An antibody Fv against a bacterial non-canonical purine NTP pyrophosphatase

The most distinctive residue of the site was a lysine on a loop of the target, a bacterial non-canonical purine NTP pyrophosphatase. The starting antibody Fv held this one residue by charge, by packing and by hydrogen bonding. Every structure and binding outcome described here is a computed prediction, not a measurement.

Target sequence: MTNIVYATTNQGKFSEVQKLFAGHNMTIHSVAEYNVNIDVDETGTTLEENAILKAEAYRDAIRGDVIVLGDDTGVEIDALGGEPGIKVRRWKGYKMTDKEIITYAMKRLKDVPENKRTAQFRTVIAVAKRGVATRTFSGILPGRIVAEPHKYREEGLPFQPLFFATEYNQMLYQIHTLPMSEKLAQNIITHRERAVISAIPYLMSVI

Starting Fv: VH: QVQLVQSGAEVKKPGASVKVSCKAFGYTFTEYIMHWVRQAPGQGLEWVGWINTNNGNTNYAQKFQGRVTMTRDTSISTAYMELSRLRSDDTAVYYCARNRPYSWDLLIWGQGTMVTVSS VL: DIQMTQSPSSVSASVGDRVTIACRASESVKVLLNWYQQRPGKAPQLLIYAADDLESGVPSRFSGSGSGTDFTLTINSLQPEDFATYYCQQYKYLRLTFGGGTKLEIK

In silico complex, binder last:
């Protein structure tokens, strides 16, 4: 059978997808199993383009017949025409600190009523296989950007104190601090999990 | 004005069930989690569980698993807590409480419903 | 579940006194800790959220401090309306837990 490889070095992302695959009697392999060391330039202008670039670069670097998942994640704020999108860390054109991103989000939304601060997290999964056109699958977590950021902070995650997941009536920082047993008990399905779930029928058809 | 109004006091015998209601006013009912907290006479606060009024998901404290059911009716902005197989040590004031916007701190509390379980 | 331990269980104090109440969690809750005041016959009222943020309308004589496992509520210059029971409560997990309470009585 053809191996499915997740092109990420992020153990949290890998574990999330691995648990999901186990529930569908599928196995996901880490790029660490393949001893590839590549640097993918994410030169795309969309989540789809960047996910495709990652998936295809790893597909091409791994010997043999493999199926590779690449991903990209962004935050899309409706009142800002979908900004920051892919550019969360570089929203103002330079690498920003978490504090700078939070401050800028509040500044840009200052005159936007709270009920119109709709936004979403979106993950795109690209599925790359040799001889087949790369396909993309999207998953969203809809929500809103709050008017007053919570004081909770986790380095590298500037939207945790800002993003309210409407479906779950919970802030992203609340969701991210839950142990897995609580996430399962609440049937919380992340934007990444939603993207992967939408890809599973296609994956089954090409393995 | 934001407020939570609970149903009146109940007197029950051991083995019966009780269903307490909590009607919400002054806010969008489906945008918050509703918690239930009880307090036996002379005792501290004890979390019973919560319901996500948007999607109906629930989570209960372990000691109430299998005896408590939380529901809601979004058309009338009302949450319910039903506790079955009542025991005398279930005698308590039962509060509904709504979280602060965008947090789990319990900001808005109902007036409480006394449930007395006695033979 | 995270166990919350409050001390002392009761305190006798006079108007004008400074009182501290301690709360300890069985594991780190970071800053995700609340304090409530409950007057006799009333529902609890939120005083402090996120360990040290005062809820709107709460007098500045109340303050909170701590992070991780050890937290303190301080009341400076007690007023007659402050004689009540105080509860800490963690919200790191959705399975909320309360401390056992501290009853503050007039001396």
């Amino acid at each position: 059978m053809t191996n499915i490889v997740y092109a990420t070095t992020n153990q949290g992302k890998f574990s999330e997808v691995q648990k999901l695959f186990a529930g569908h009697n599928m196995t996901i392999h880490s790029v660490a199993e393949y001893n590839v060391n590549i640097d993918v330039d994410e030169t795309g202008t969309t989540l789809e383009e960047n996910a495709i670039l990652k998936a295809e670069a790893y597909r091409d670097a791994i010997r043999g017949d493999v199926i590779v998942l690449g991903d990209d994640t962004g935050v899309e704020i409706d009142a800002l025409g979908g900004e920051p999108g892919i550019k969360v860390r570089r929203w103002k054109g330079y690498k920003m600190t978490d504090k700078e991103i939070i401050t800028y989000a509040m500044k840009r939304l200052k005159d936007v009523p709270e009920n119109k601060r709709t936004a979403q997290f979106r993950t795109v999964i690209a599925v790359a296989k040799r001889g087949v056109a790369t396909r993309t699958f999207s998953g969203i977590l809809p929500g809103r950007i709050v008017a007053e950021p919570h004081k909770y902070r986790e380095e590298g995650l500037p939207f945790q104190p800002l993003f309210f997941a409407t479906e779950y009536n919970q802030m992203l920082y609340q969701i991210h601090t839950l142990p897995m047993s609580e996430k399962l008990a609440q049937n919380i399905i992340t934007h990444r999990e939603r993207a992967v779930i939408s890809a599973i029928p296609y994956l089954m058809s090409v393995i | 004005q934001v407020q939570l109004v609970q149903s009146g006091a109940e007197v029950k015998k051991p083995g019966a069930s009780v269903k307490v209601s909590c009607k919400a006013f002054g806010y969008t009912f489906t945008e918050y989690i509703m918690h239930w907290v009880r307090q036996a006479p002379g005792q501290g606060l004890e979390w019973v569980g919560w319901i996500n009024t948007n999607n109906g998901n629930t989570n209960y404290a372990q000691k109430f698993q299998g005896r408590v059911t939380m529901t809601r009716d979004t058309s009338i902005s009302t949450a319910y807590m039903e506790l079955s197989r009542l025991r005398s040590d279930d005698t308590a004031v039962y509060y509904c409480a709504r979280n602060r916007p965008y947090s789990w701190d319990l900001l808005i509390w109902g007036q409480g419903t006394m449930v007395t379980v006695s033979s | 579940d995270i166990q919350m331990t409050q001390s002392p269980s009761s305190v006798s104090a006079s108007v004008g006194d400074r009182v501290t109440i301690a709360c300890r969690a069985s594991e780190s809750v970071k800053v995700l800790l609340n304090w409530y005041q409950q007057r006799p016959g009333k529902a609890p009222q939120l005083l402090i959220y996120a360990a040290d943020d005062l809820e709107s309308g709460v007098p500045s004589r109340f303050s909170g401090s701590g992070s991780g496992t050890d937290f303190t509520l301080t009341i400076n210059s007690l007023q007659p309306e402050d004689f009540a029971t105080y509860y800490c409560q963690q919200y790191k997990y959705l399975r909320l837990t309360f401390g056992g309470g501290t009853k503050l009585e007039i001396k």

HC and LC mark the antibody's heavy and light chains, each numbered sequentially. At the start, target Lys151 formed salt bridges with LC Asp52 and Asp53, while LC Ala50 packed against it and offered a backbone hydrogen bond. HC Tyr102 lay against target Glu114, Val146, Phe164 and Met171, and asparagines in CDR-H2 bonded to the target backbone from Thr166 to Tyr168. Each candidate was made from, and compared with, the best design up to that point, called the reference.

With lysine in place of LC Arg95, predicted binding surpassed that of the starting design. The arginine, in CDR-L3, had packed against target Glu182 and formed a salt bridge with it, whereas the lysine only grazed it. Hydrogen bonds appeared elsewhere, from the HC Thr58 backbone to target Gln186 and from LC Tyr91 to target His150 and Tyr173, suggesting that the Fv had settled more favorably. This candidate became the reference.

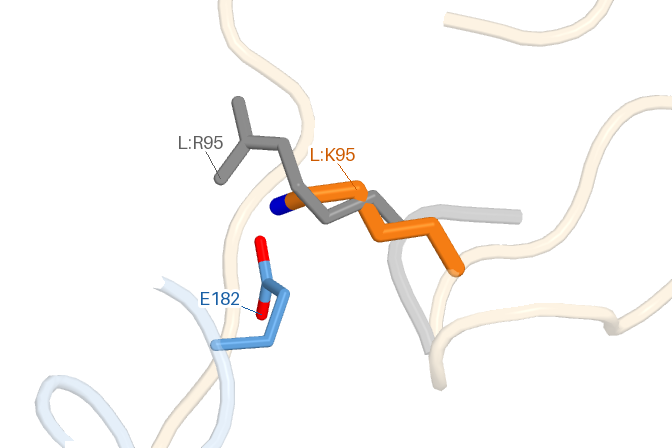
Lysine in place of LC Arg95 beside target Glu182, with the old side chain gray, the new one orange and the target blue. Throughout, dashed lines are the polar contacts of just the one model drawn; the text goes by what most predictions agree on, which may be fewer bonds.

Leucine in place of HC Glu31 gave a modelled interface that was likely far worse than the reference's. The glutamate, in CDR-H1, had only brushed target Arg144, Phe164 and Asn169, yet the leucine variant could not be placed reliably on the target. A negative charge near the arginine may have mattered more than such light contact implied.

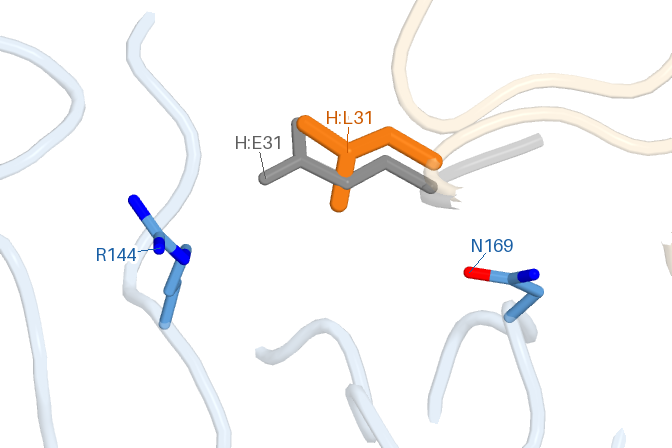
Leucine in place of HC Glu31, with target Arg144 and Asn169.

Once histidine stood in place of LC Lys95, predicted affinity was much lower. No dependable bound arrangement emerged, and the lysine's marginal contact with target Glu182 did not explain so large a fall. The lysine stayed.

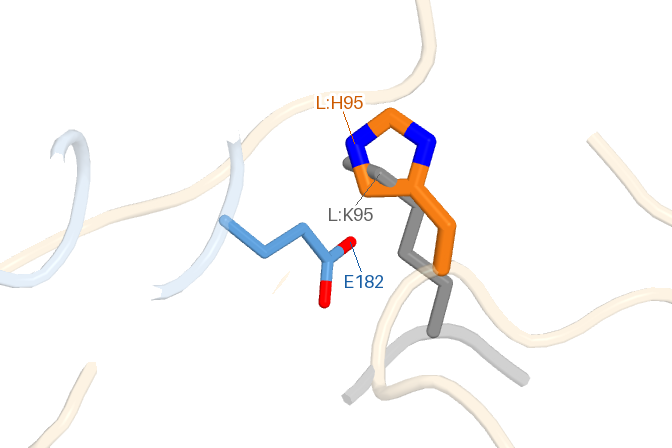
Histidine in place of LC Lys95, with target Glu182.

Leucine in place of LC Lys30 was a large predicted loss for binding. This CDR-L1 lysine had both rested against target Tyr152 and hydrogen-bonded to it. Leucine offers hydrocarbon for packing but no side-chain donor, a plausible cause, although the new complex was too uncertain to inspect.

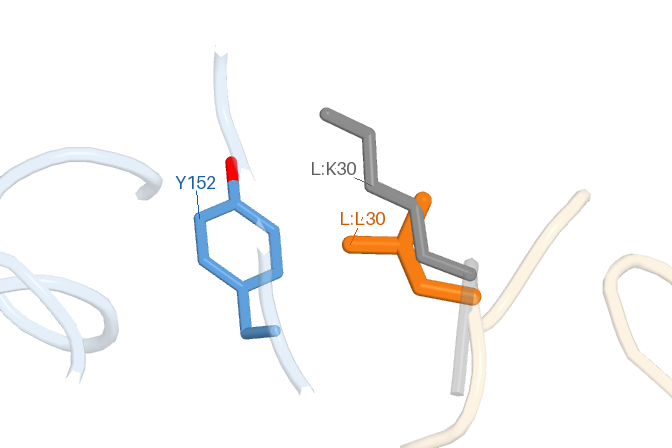
Leucine in place of LC Lys30, with target Tyr152.

A candidate with serine in place of HC Tyr32 and tryptophan in place of LC Asp53 was predicted to underperform the reference. The serine, like the tyrosine, scarcely reached target Asn169. In CDR-L2, the tryptophan packed against target Lys151 where the aspartate had made a salt bridge. HC Tyr102 gained a hydrogen bond to the backbone of target Glu148, and HC Asn52 lost one to that of target Tyr168. Giving up the charge pair may have been costly, but the two substitutions were not tested apart.

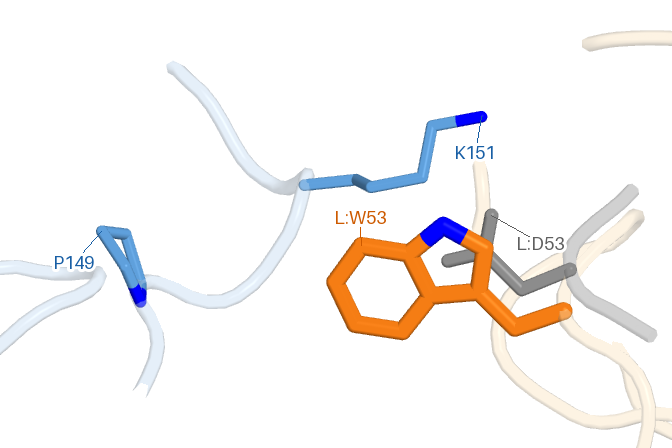
Tryptophan in place of LC Asp53, with target Pro149 and Lys151.

With leucine in place of LC Lys92 and serine in place of LC Leu96, the computed interface was about equal to the reference's. Neither CDR-L3 position kept a steady hold on the target before or after. HC Trp104 gained a hydrogen bond to target Gln170, perhaps offsetting the loss of LC Tyr91's bonding and packing with target Tyr173. Neither substitution was kept.

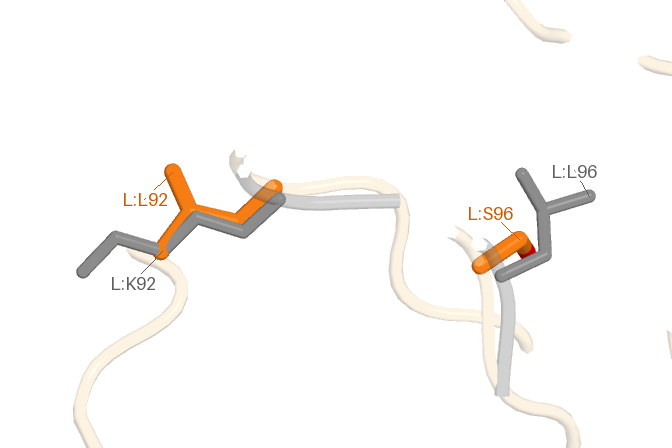
Leucine in place of LC Lys92 and serine in place of LC Leu96, with no target residue near enough to draw.

Once proline took the place of LC Lys95, expected affinity was essentially unchanged. The faint contact with target Glu182 disappeared. HC Ile33 and Trp50 now packed against target Gln170, and HC Tyr102 bonded to target Arg144, while hydrogen bonds to target Gln186, Gln174 and Tyr152 were lost. A positive charge thus seemed dispensable here, though the reference retained its lysine.

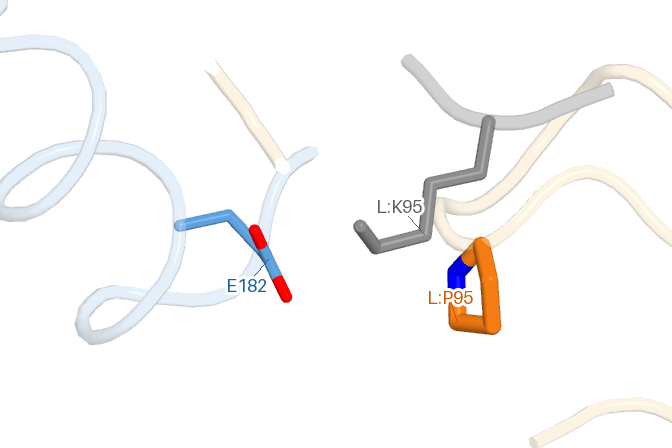
Proline in place of LC Lys95, with target Glu182.

Glycine in place of LC Tyr93 was a predicted gain for binding. The tyrosine had leaned on target Pro179, while the glycine only skimmed target Leu178 and Glu182. HC Tyr102 gained a hydrogen bond to target Arg144, and HC Trp104 lost one to target Gln174. Removing the ring, or freeing the backbone, may have let CDR-L3 fit this surface more easily. The glycine was carried forward.

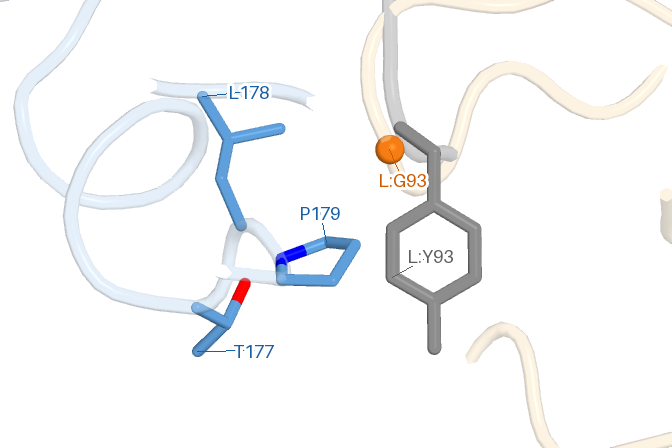
Glycine in place of LC Tyr93, with target Thr177, Leu178 and Pro179.

With lysine in place of HC Tyr32, modelled binding fell far short of the reference. Both residues made only glancing contact with target Asn169, and hydrogen bonds were actually added, from HC Trp104 to target Gln174 and from the LC Gly93 backbone to target Thr177. The contacts did not account for the result.

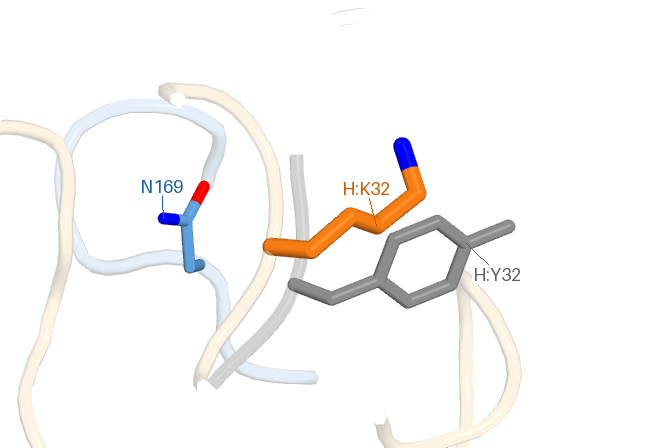
Lysine in place of HC Tyr32, with target Asn169.

Glutamate in place of HC Tyr32 produced a computed interface likely much poorer than the reference's. The tyrosine's light touch on target Asn169 gave way to a complex too uncertain to read. Since both charges fared badly, this CDR-H1 position may have needed a ring to support the loop.

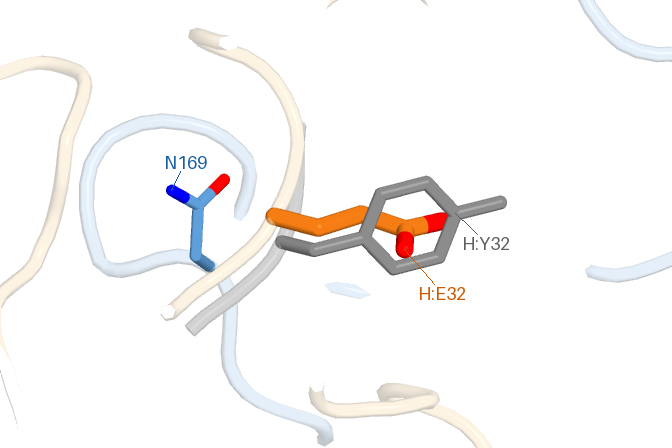
Glutamate in place of HC Tyr32, with target Asn169.

Once glutamine was in place of HC Pro101, predicted affinity was higher. The proline, in CDR-H3, had made no lasting contact, whereas the glutamine packed against target Phe164. Its longer reach could have helped, as could a less constrained backbone next to HC Tyr102. This candidate became the reference.

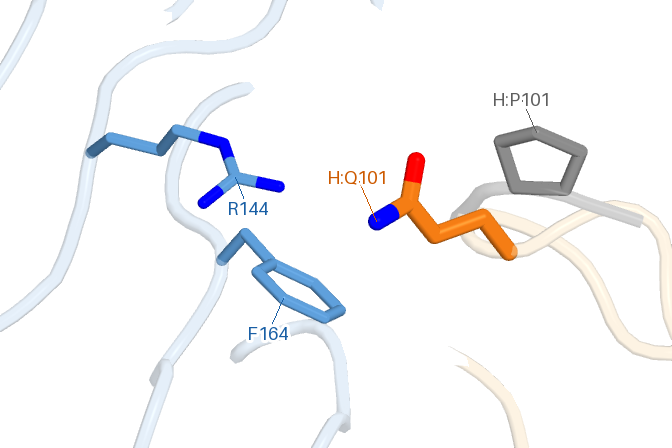
Glutamine in place of HC Pro101, with target Arg144 and Phe164.

Glycine in place of HC Ser103 was a loss for predicted binding. The serine had lain just within reach of target His150 and Tyr173, and the glycine held neither. HC Gln101 exchanged its packing on target Phe164 for a hydrogen bond to target Glu114, and the HC Tyr102 backbone lost its bond to target Tyr173. LC Lys30 also moved its hydrogen bond from the backbone of target Arg153 to target Tyr152. The serine may have served mainly to keep CDR-H3 in shape.

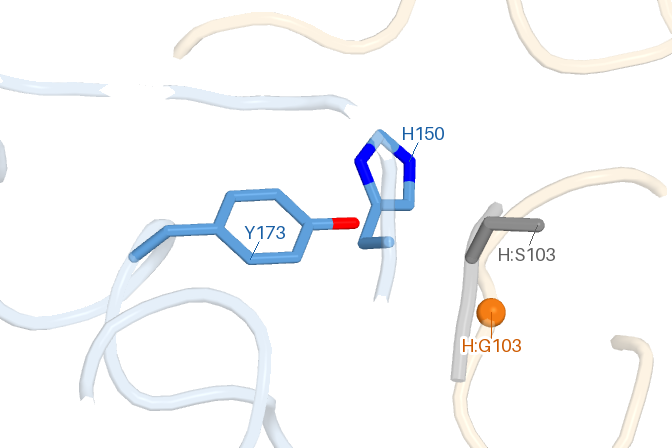
Glycine in place of HC Ser103, with target His150 and Tyr173.

A candidate with phenylalanine in place of HC Tyr32 and aspartate in place of LC Val31 was computed to underperform the reference by a wide margin. Its position on the target could not be trusted. The tyrosine had hardly met target Asn169, but the valine had packed against target Lys151 and Tyr152. A carboxylate could be costly to bury there even beside a lysine, although the missing tyrosine hydroxyl could also have contributed.

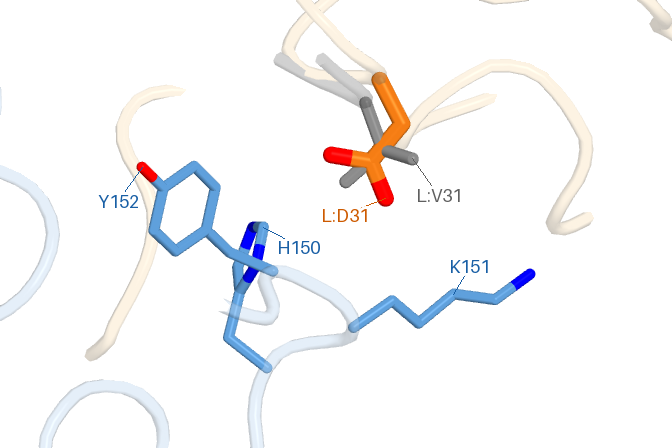
Aspartate in place of LC Val31, with target His150, Lys151 and Tyr152.

With valine in place of LC Tyr91 and serine in place of LC Lys92, the modelled interface was likely worse than the reference's. The tyrosine had hydrogen-bonded to target His150 and Tyr173 and packed against the latter, and the valine did none of this. The serine's backbone bonded to target Thr177, and LC Leu94 gained packing on target Pro179. LC Lys30 again switched its bond from target Arg153 to Tyr152, while HC Thr58 and Gln101 lost their respective contacts with target Gln186 and Phe164. Loss of the tyrosine was a plausible cause, though it was not isolated.

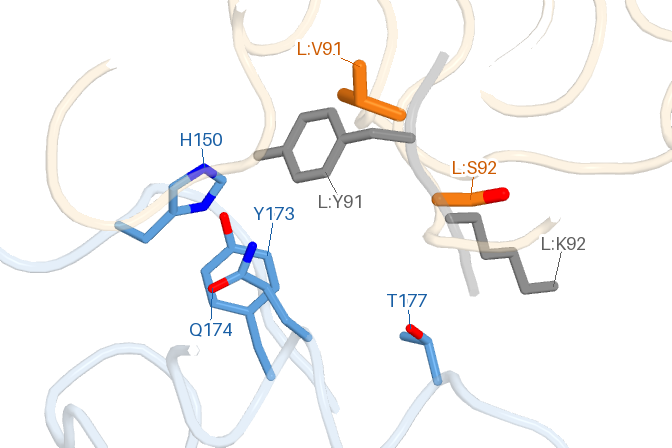
Valine in place of LC Tyr91 and serine in place of LC Lys92, with target His150, Tyr173, Gln174 and Thr177.

Once tyrosine stood in place of LC Leu32, expected affinity dropped sharply. The leucine, in CDR-L1, had fitted against target Tyr152 and Tyr173, and no credible complex was obtained with its replacement. The space by those rings may have been too tight for a larger, rigid side chain.

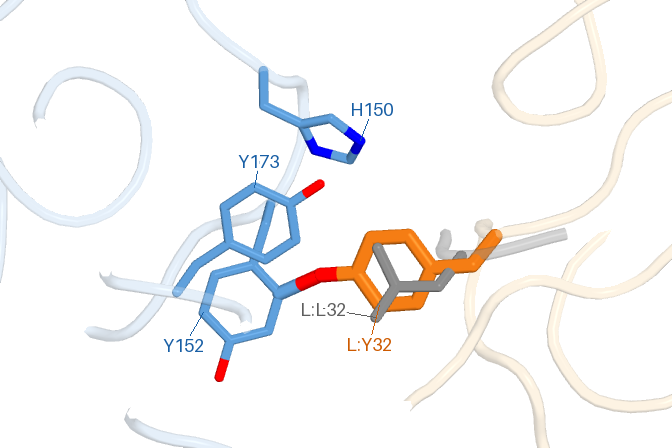
Tyrosine in place of LC Leu32, with target His150, Tyr152 and Tyr173.

Tryptophan in place of HC Tyr32, together with phenylalanine in place of HC Trp104, was a predicted gain for binding. HC Trp32 made a backbone hydrogen bond to target Asn169, which the tyrosine had only grazed. HC Phe104 kept the packing against target Gln170 but not that against Gln174. HC Gln101 no longer packed against target Phe164, and LC Tyr91 lost its bond to target His150. The larger ring may have positioned the CDR-H1 backbone better, but neither substitution could be credited alone. Both were kept.

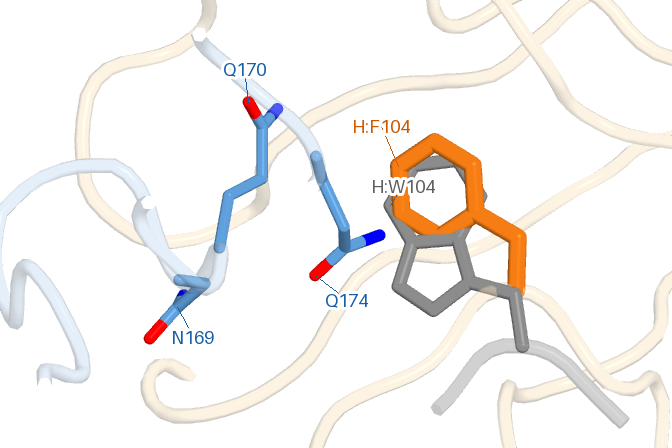
Phenylalanine in place of HC Trp104, with target Asn169, Gln170 and Gln174.

That candidate was the best overall, with a confidently modelled interface and predicted binding far better than at the start. It differed from the starting Fv by HC Trp32, Gln101 and Phe104 and by LC Gly93 and Lys95.

Final Fv: VH: QVQLVQSGAEVKKPGASVKVSCKAFGYTFTEWIMHWVRQAPGQGLEWVGWINTNNGNTNYAQKFQGRVTMTRDTSISTAYMELSRLRSDDTAVYYCARNRQYSFDLLIWGQGTMVTVSS VL: DIQMTQSPSSVSASVGDRVTIACRASESVKVLLNWYQQRPGKAPQLLIYAADDLESGVPSRFSGSGSGTDFTLTINSLQPEDFATYYCQQYKGLKLTFGGGTKLEIK

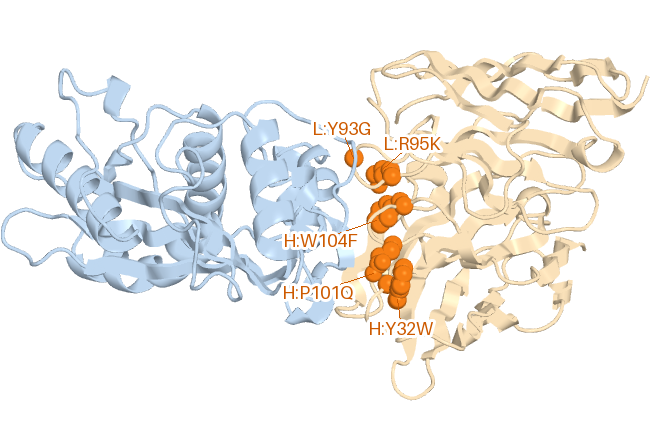
The whole final complex, with the target pale blue, the Fv pale orange and the side chains that differ from the start as orange spheres.

In the heavy chain, the predictions favored hydrogen-bonding partners for target Glu167 to Asn169, supplied by HC Asn52, Asn54 and Asn55 and the backbones of HC Thr30 and Trp32. HC Tyr102, never varied, combined broad packing with bonds to target Glu114 and Arg144. Around these contacts the preferred residues were glutamate at HC 31, glutamine at HC 101, serine at HC 103, and tryptophan at HC 32 paired with phenylalanine at HC 104.

In the light chain, the predictions favored aspartates facing target Lys151, lysine at LC 30, compact aliphatic side chains at LC 31 and 32 against target Tyr152, and tyrosine at LC 91 against target Tyr173. Of these, LC 52 was never varied, and LC 31, 53 and 91 changed only in paired substitutions. Glycine was preferred at LC 93, and lysine or proline at LC 95, even at the expense of direct contacts. The changes most clearly disfavored were a charge at HC 32, leucine at HC 31 or LC 30, tyrosine at LC 32 and histidine at LC 95.